# Antibody Fv variants against a four helix bundle protein

The target is a four helix bundle protein from the Bacteroidota/Chlorobiota group, possibly a single domain of it.

Target sequence: MRDFKKFTVWQLSHQLVLKIYQVTKTFPKEEMFGLVSQIRRSFASISYNISEGAGRSSDKEFANFLNIALGSSNEAENQLLLAKDLEYLNQEDFEILHQELVIVKKQLVAFRNTLTK

Starting Fv, numbered sequentially along each chain: VH: QVQLQQSGPGLVKPSQTLSLTCGISGDSINSDDADWNWLRQSPSRGLEWLGRTYFVIKWVNDYAVSMKSRITINPDTSRNQFSLQLNSVTPEDTAVYYCAREGFTGGRGGGGYLDVWGRGTLVTVSS VL: QSVLTQPPSASGTPGQRVTISCSGSSSNIGSRGANWYQQVPGKPPKLLIYYKDKRASGVSDRFSGSKSGTSASLAISGLQSEDEADYYCEARESLLTGFVFGGGTKLTVL

Here is the predicted structure of the unmutated complex.
Amino acid sequence: MRDFKKFTVWQLSHQLVLKIYQVTKTFPKEEMFGLVSQIRRSFASISYNISEGAGRSSDKEFANFLNIALGSSNEAENQLLLAKDLEYLNQEDFEILHQELVIVKKQLVAFRNTLTK
Amino acid sequence: QVQLQQSGPGLVKPSQTLSLTCGISGDSINSDDADWNWLRQSPSRGLEWLGRTYFVIKWVNDYAVSMKSRITINPDTSRNQFSLQLNSVTPEDTAVYYCAREGFTGGRGGGGYLDVWGRGTLVTVSS
Amino acid sequence: QSVLTQPPSASGTPGQRVTISCSGSSSNIGSRGANWYQQVPGKPPKLLIYYKDKRASGVSDRFSGSKSGTSASLAISGLQSEDEADYYCEARESLLTGFVFGGGTKLTVL
Repeated sequence: MRDFKKFTVWQLSHQLVLKIYQVTKTFPKEEMFGLVSQIRRSFASISYNISEGAGRSSDKEFANFLNIALGSSNEAENQLLLAKDLEYLNQEDFEILHQELVIVKKQLVAFRNTLTK
Repeated sequence: QVQLQQSGPGLVKPSQTLSLTCGISGDSINSDDADWNWLRQSPSRGLEWLGRTYFVIKWVNDYAVSMKSRITINPDTSRNQFSLQLNSVTPEDTAVYYCAREGFTGGRGGGGYLDVWGRGTLVTVSS
Repeated sequence: QSVLTQPPSASGTPGQRVTISCSGSSSNIGSRGANWYQQVPGKPPKLLIYYKDKRASGVSDRFSGSKSGTSASLAISGLQSEDEADYYCEARESLLTGFVFGGGTKLTVL
């Protein structure tokens, strides 16, 4: 049946979470319970919803969880933009993380479309 | 306050594996505001970063591209230490090897700085 | 493929001010500044300056760092004989990449 660990989109989103945890080490300590906590949670939510949806019995339910993952990816993108504008994240790190997030979003859309046919 | 204690053999034969250990006192290896690095220094190559290990949700390793096929860094939380293994050594791997703690500065995502260094271990690769 | 370029040597007399340069790129020094390390012969490197201009704990205020464009500078004022050492700049392009070091500058106190 569905093993979420074999999905490329889950693998990419999981690796992106690890990169977010590493990058946020340089954020100001006063953000630990603010932006740091929020951005880590938003990125983790992407992979969480992929794995949750993979455990559902129907393709319709799985597709609904992929939609929730897409919502989390938009929240994560907003938080990357905020981190860049606050100068917590320089342009080069922003571009790397943003490009990887865009790839994840595109794969989520493509995957969901295979489920709704 | 934080100190790094290096150990390991100083002579290794070509084609064998170089193994070094770095013990940590005054900090925890799974601290969320430090990364643990290996570097080396030789007259011909200067200071060279080899790789690091750090804990975020799980242990992660980053290795220099030139070293990826031969290097392993292992954390040992029970002994509060981390190790370096470099396979298939040649005389070009002769160097002083250092472990170092990386601390971080807020803002810009610019990475950290190596604020505590081990004393260094001269490793000679010779038959 | 970043290269950090330092002069191989520098010299000064006690009491003088000496500056050591480090040339990089817009994506490393231009973006993040440089870290600076002192290495006395026979000892490991020691952090002096981090994030372009911040002094490490216990480092004399005779040491200062700066950047201009894609270059970083380490300045040592009131030069003393114990300042004779090798000095390395270091910078990286991303938190997700490794450390890149300059070739080092040997400072001689005449």

All structures and binding outcomes here are computational predictions, and none has been measured.

## VH Arg108Pro

In the starting design, which serves as the first reference, VH Arg108 of CDR-H3 only grazes target Glu87 and Tyr88. Replacing it with proline gives a large predicted loss, and the variant is dropped. No reliable complex is modelled. Proline restricts the backbone and removes an amide hydrogen, so it may deny the loop a shape it needs.

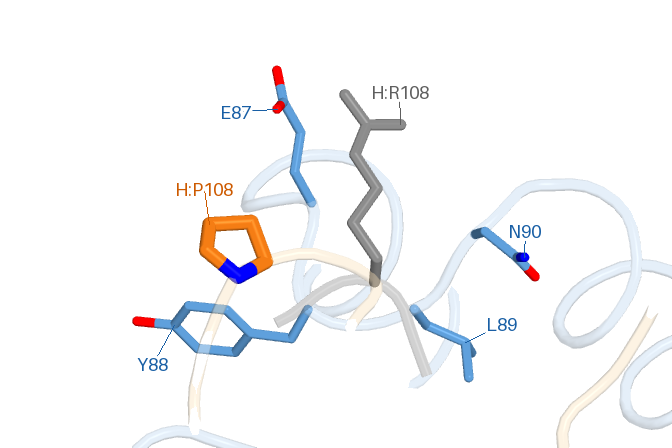
VH Arg108Pro is shown near target Glu87, Tyr88 and Asn90, with the old side chain gray, the new one orange and target residues blue. Each close-up shows one of several predicted models, with close polar atoms joined by dashes; the text counts only contacts that most of the models share.

## VH Ile57Leu and VH Gly109Asn

VH Ile57 in CDR-H2 rests against target Leu18 and Tyr21, while VH Gly109 in CDR-H3 has marginal contact with target Thr26, Tyr88, Asn90 and Asp93. Replacing them with leucine and asparagine is predicted to strengthen binding, and this variant becomes the reference. Leu57 keeps the same partners, and Asn109 forms a backbone-to-backbone hydrogen bond with target Glu87. A residue less flexible than glycine may steady the loop, although this pair alone cannot assign the credit.

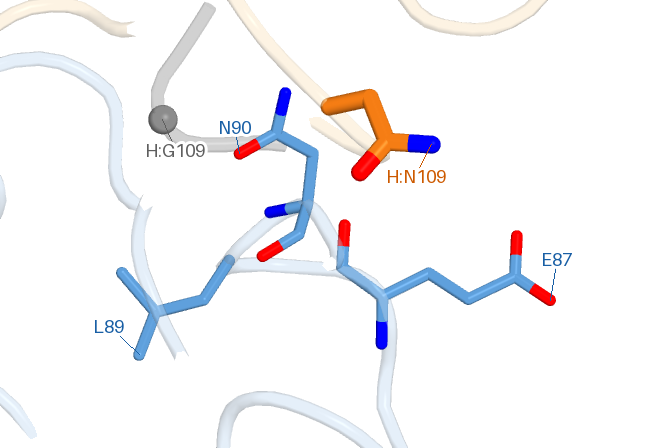
VH Gly109Asn appears beside target Glu87, Leu89 and Asn90, with the old binder overlaid on the new pose.

## VH Asn109Arg and VL Arg32Val

This variant replaces VH Asn109, the backbone partner of target Glu87, with arginine. It also puts valine in place of VL Arg32 in CDR-L1, which contacts target Asn90 and forms a salt bridge with target Asp93. By the model, it is far less likely to bind, so the reference stays. No dependable pose emerges. Valine cannot form the salt bridge, which is a plausible cause, but the two effects are not separated.

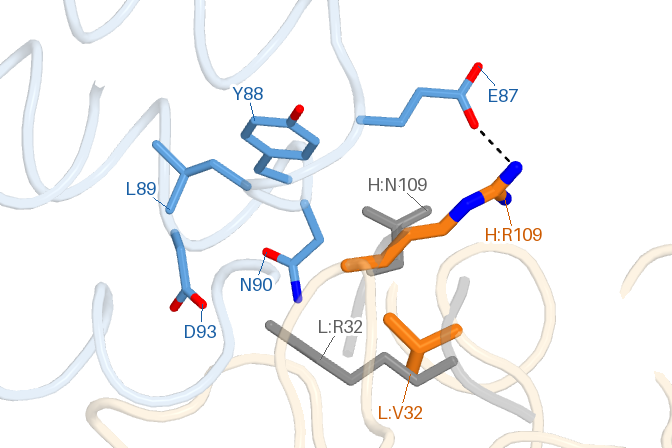
VH Asn109Arg and VL Arg32Val are drawn with target Glu87, Tyr88, Asn90 and Asp93.

## VH Gly106Lys

VH Gly106 in CDR-H3, here replaced by lysine, lies at the edge of contact with target Thr26, Phe27 and Pro28. The result is a predicted gain, and the variant is adopted as the reference. Lys106 hydrogen-bonds to the backbone of target Lys25 and lies against target Thr26 and Lys29, while VH Leu57 loses contact with target Leu18. The long side chain probably helps by reaching a backbone carbonyl exposed at the end of the helix.

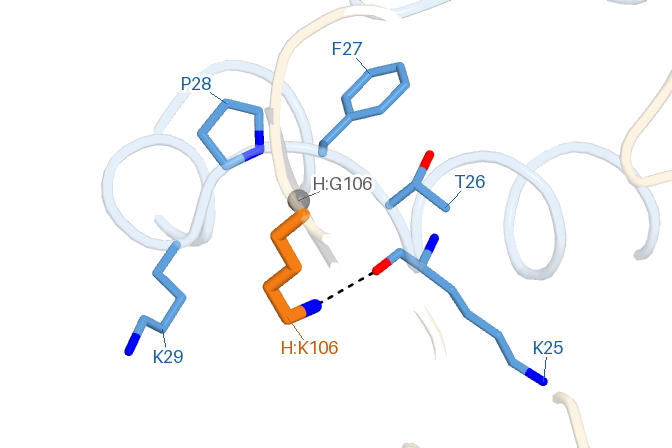
VH Gly106Lys is shown with target Lys25 through Lys29.

## VH Leu57Ile

VH Leu57, now touching only target Tyr21, is returned to isoleucine. Predicted affinity is essentially unchanged, and the reference keeps leucine. Ile57 contacts both target Leu18 and Tyr21, so either hydrophobic isomer seems to suit this patch. This suggests that the earlier paired gain came mainly from VH Gly109Asn.

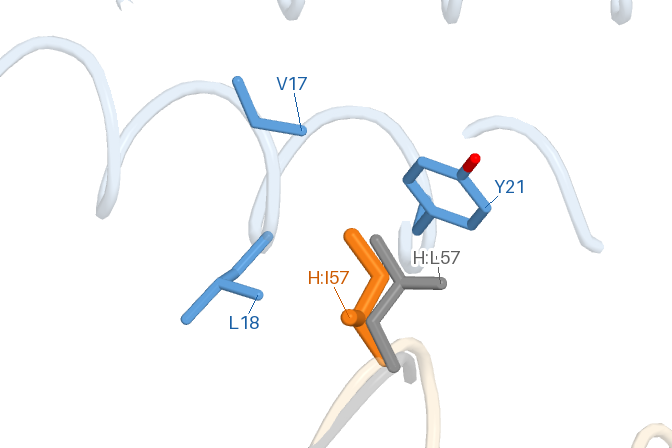
VH Leu57Ile is drawn beside target Val17, Leu18 and Tyr21.

## VL Leu95Phe

VL Leu95 in CDR-L3 sits against target Val23 and Thr26, and its backbone hydrogen-bonds to target Asp93. Phenylalanine here is predicted to be tolerated without advantage and is not carried forward. The ring keeps these contacts and adds target Gln22. Elsewhere, VH Arg108 gains contact with target Tyr88 and VH Phe104 loses target Thr26. The site appears to accept a larger hydrophobic group without rewarding it.

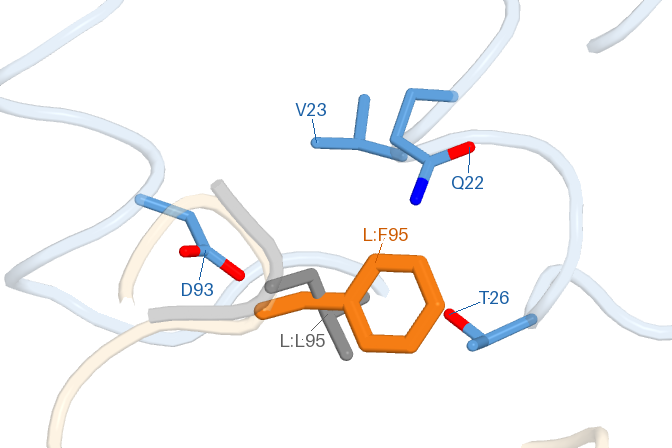
VL Leu95Phe is shown with target Gln22, Val23, Thr26 and Asp93.

## VH Gly110Asn and VL Leu95Asp

Asparagine replaces VH Gly110, a CDR-H3 residue that just brushes target Thr26, and aspartate replaces VL Leu95, which covers target Val23 and Thr26. The pair is predicted to be severely damaging and is set aside. The model cannot place the Fv with confidence. Aspartate would bring a negative charge onto a largely nonpolar patch near target Asp93, though the loss of glycine's flexibility could also contribute.

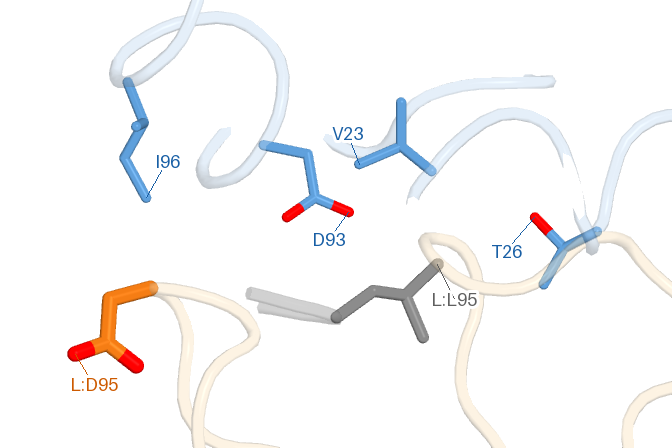
VL Leu95Asp appears with target Val23, Thr26, Asp93 and Ile96, the variant being superimposed on the earlier design's pose.

## VL Ser27Ala and VL Leu95Ser

VL Ser27 in CDR-L1, which touches target Glu92, becomes alanine, and VL Leu95, over target Val23 and Thr26, becomes serine. Predicted affinity is lower, leaving the reference in place. Ala27 still touches Glu92. Ser95 keeps the backbone bond to target Asp93 and adds a side-chain hydrogen bond to it, but no longer covers Val23 or Thr26. VL Arg32 also loses contact with target Asn90. The likely reading is that a polar bond does not make up for lost hydrophobic packing, although neither replacement is isolated.

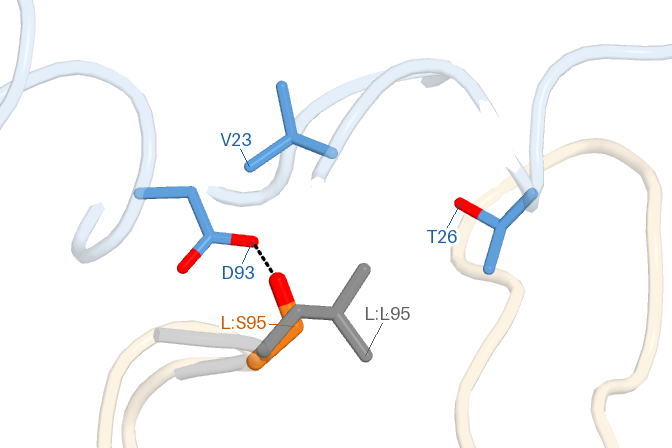
VL Leu95Ser is drawn with target Val23, Thr26 and Asp93.

## VH Lys106Tyr and VL Arg32Leu

Tyrosine replaces VH Lys106, which bonds to the target Lys25 backbone, and leucine replaces VL Arg32, the salt-bridge partner of target Asp93. A large predicted loss follows, and neither is kept. Tyr106 lies against target Lys25, Thr26 and Lys29 without the hydrogen bond, and Leu32 scarcely reaches target Asn90. VL Leu95 also loses its backbone bond to Asp93. These polar losses probably outweigh the gains, which include a salt bridge from VH Asp33 to target Lys29.

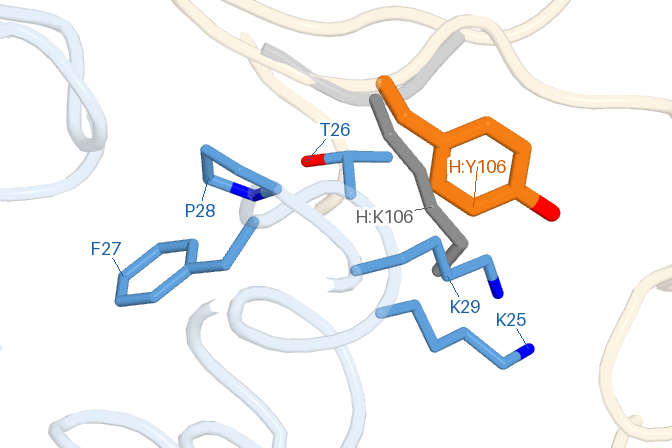
VH Lys106Tyr is shown beside target Lys25 through Lys29.

## VH Lys106Gly and VL Leu95Phe

VH Lys106, which engages target Lys25, Thr26 and Lys29, reverts to glycine, while VL Leu95, against target Val23 and Thr26, again becomes phenylalanine. This combination is predicted to weaken binding and is not retained. Gly106 makes only faint contacts, and Phe95 sits as it did before. Because phenylalanine alone was neutral in the same reference, the loss most likely reflects removal of the lysine.

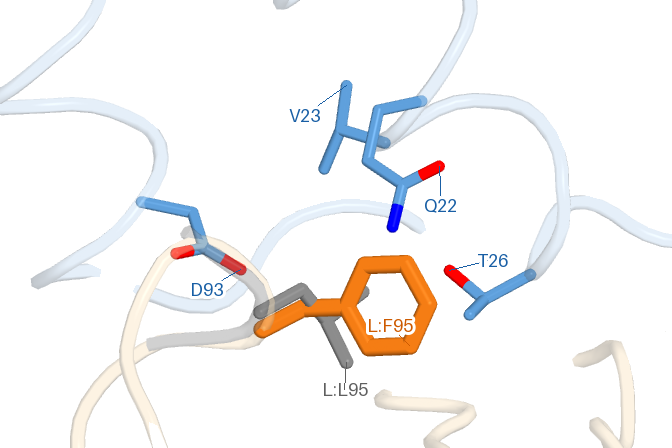
VL Leu95Phe appears with target Gln22, Val23, Thr26 and Asp93.

## VH Val56Leu and VH Thr105Arg

VH Val56 in CDR-H2 contacts target Leu18 and Tyr21, whereas VH Thr105 in CDR-H3 hardly meets target Thr26. With leucine and arginine in their respective places, predicted affinity is much lower, and the reference stands. Leu56 retains only Tyr21, and Arg105 remains peripheral. VH Asp35 loses its hydrogen bond to target Gln22, VH Tyr54 its contact with Gln22, and VH Lys58 its contact with Leu18. The larger leucine may displace CDR-H2 from the helix, but an effect of the arginine cannot be excluded.

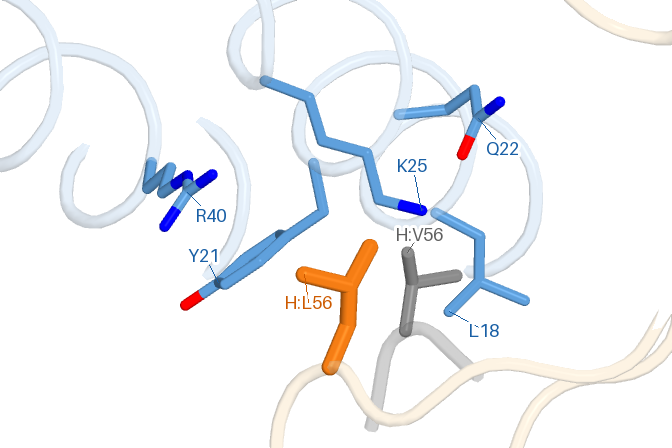
VH Val56Leu is drawn with target Leu18, Tyr21, Gln22, Lys25 and Arg40.

## VH Lys58Glu

VH Lys58 in CDR-H2, which leans on target Leu18, is replaced by glutamate. The charge reversal is predicted to be advantageous, and the variant becomes the reference. Glu58 keeps the Leu18 contact and both touches and hydrogen-bonds to target His14. Elsewhere, VH Leu57 regains Leu18, VL Arg32 hydrogen-bonds to target Asn90, and a close approach of like charges between VL Glu93 and target Glu92 disappears. A carboxylate probably suits the histidine and this lysine-rich helix better than another positive charge does.

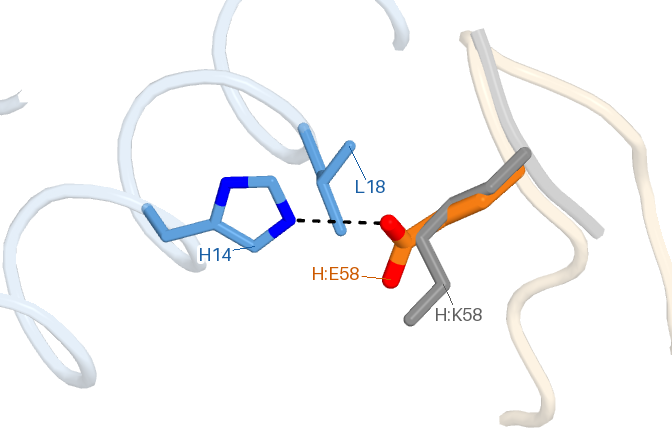
VH Lys58Glu is shown next to target His14 and Leu18.

## VL Ser94Ala

Alanine replaces VL Ser94 in CDR-L3, whose side chain hydrogen-bonds to target Asp93. The model finds the variant about as likely to bind as the reference, which is retained. Ala94 touches target Glu92 and Asp93, and the VL Leu96 backbone gains a bond to Asp93. However, VL Ser31 and Arg32 lose their hydrogen bonds to target Asn90, and VL Glu93 again nears target Glu92. The contacts do not fully explain the neutral result, but the serine hydroxyl appears dispensable.

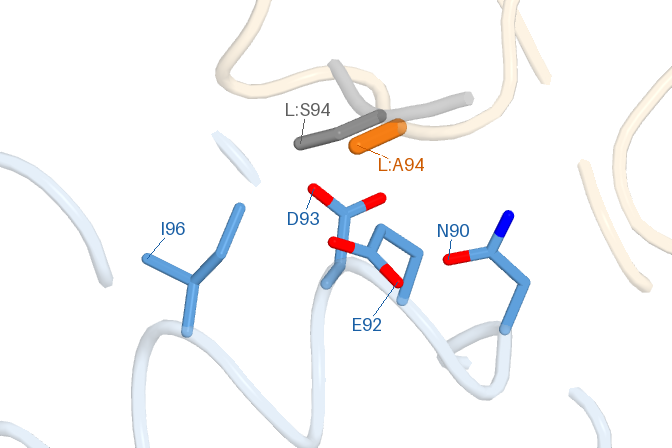
VL Ser94Ala is drawn with target Asn90, Glu92, Asp93 and Ile96.

## VH Asn109Lys

VH Asn109, bonded backbone to backbone with target Glu87, is replaced by lysine. There is no appreciable predicted gain or loss, so asparagine stays. Lys109 preserves the bond and also lies against Glu87, while VL Arg32 loses its hydrogen bond to target Asn90. A backbone interaction can plausibly survive different side chains. Tolerance of a long cation here also points to VL Arg32Val as the likelier cause of the loss seen alongside VH Asn109Arg.

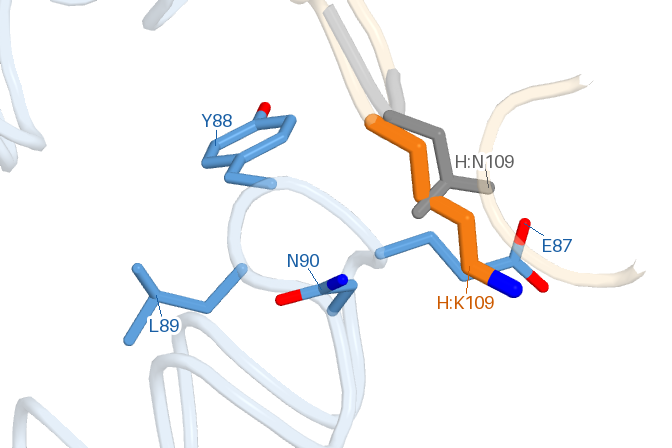
VH Asn109Lys appears beside target Glu87 through Asn90.

## Final design

The best design carries VH Ile57Leu, Lys58Glu, Gly106Lys and Gly109Asn, with VL unchanged. Its interface is modelled with confidence, and its predicted affinity is far higher than that of the starting Fv.

Final sequence: VH: QVQLQQSGPGLVKPSQTLSLTCGISGDSINSDDADWNWLRQSPSRGLEWLGRTYFVLEWVNDYAVSMKSRITINPDTSRNQFSLQLNSVTPEDTAVYYCAREGFTKGRNGGGYLDVWGRGTLVTVSS VL: QSVLTQPPSASGTPGQRVTISCSGSSSNIGSRGANWYQQVPGKPPKLLIYYKDKRASGVSDRFSGSKSGTSASLAISGLQSEDEADYYCEARESLLTGFVFGGGTKLTVL

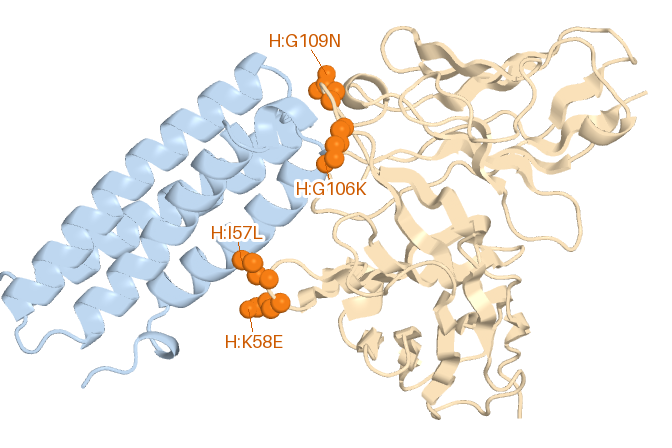
The whole final complex is shown with the target pale blue, the binder pale orange and the side chains that differ from the start as orange spheres.

## What the predictions favor

Along the target helix from His14 to Thr26, the predictions favor hydrophobic contact flanked by polar bonds. VH Val56 and a leucine or isoleucine at VH 57 cover target Leu18 and Tyr21, and leucine or phenylalanine at VL 95 covers target Val23 and Thr26. Glutamate at VH 58 pairs with target His14, and lysine at VH 106 reaches the target Lys25 backbone. VH Asp35, Tyr54 and Phe104 and VL Leu96 also contact this helix but were not varied.

From target Glu87 to Asp93, the favored contacts are mainly polar. Asparagine or lysine at VH 109 supports the backbone bond to Glu87, and VL Arg32 engages Asn90 and Asp93, while VL 94 accepts serine or alanine.

The predictions argue against proline at VH 108 and glycine at VH 106. Less certainly, since these were tested only in pairs, they disfavor a hydrophobic residue at VL 32, a small polar or acidic one at VL 95, and the combination of VH Leu56 with Arg105.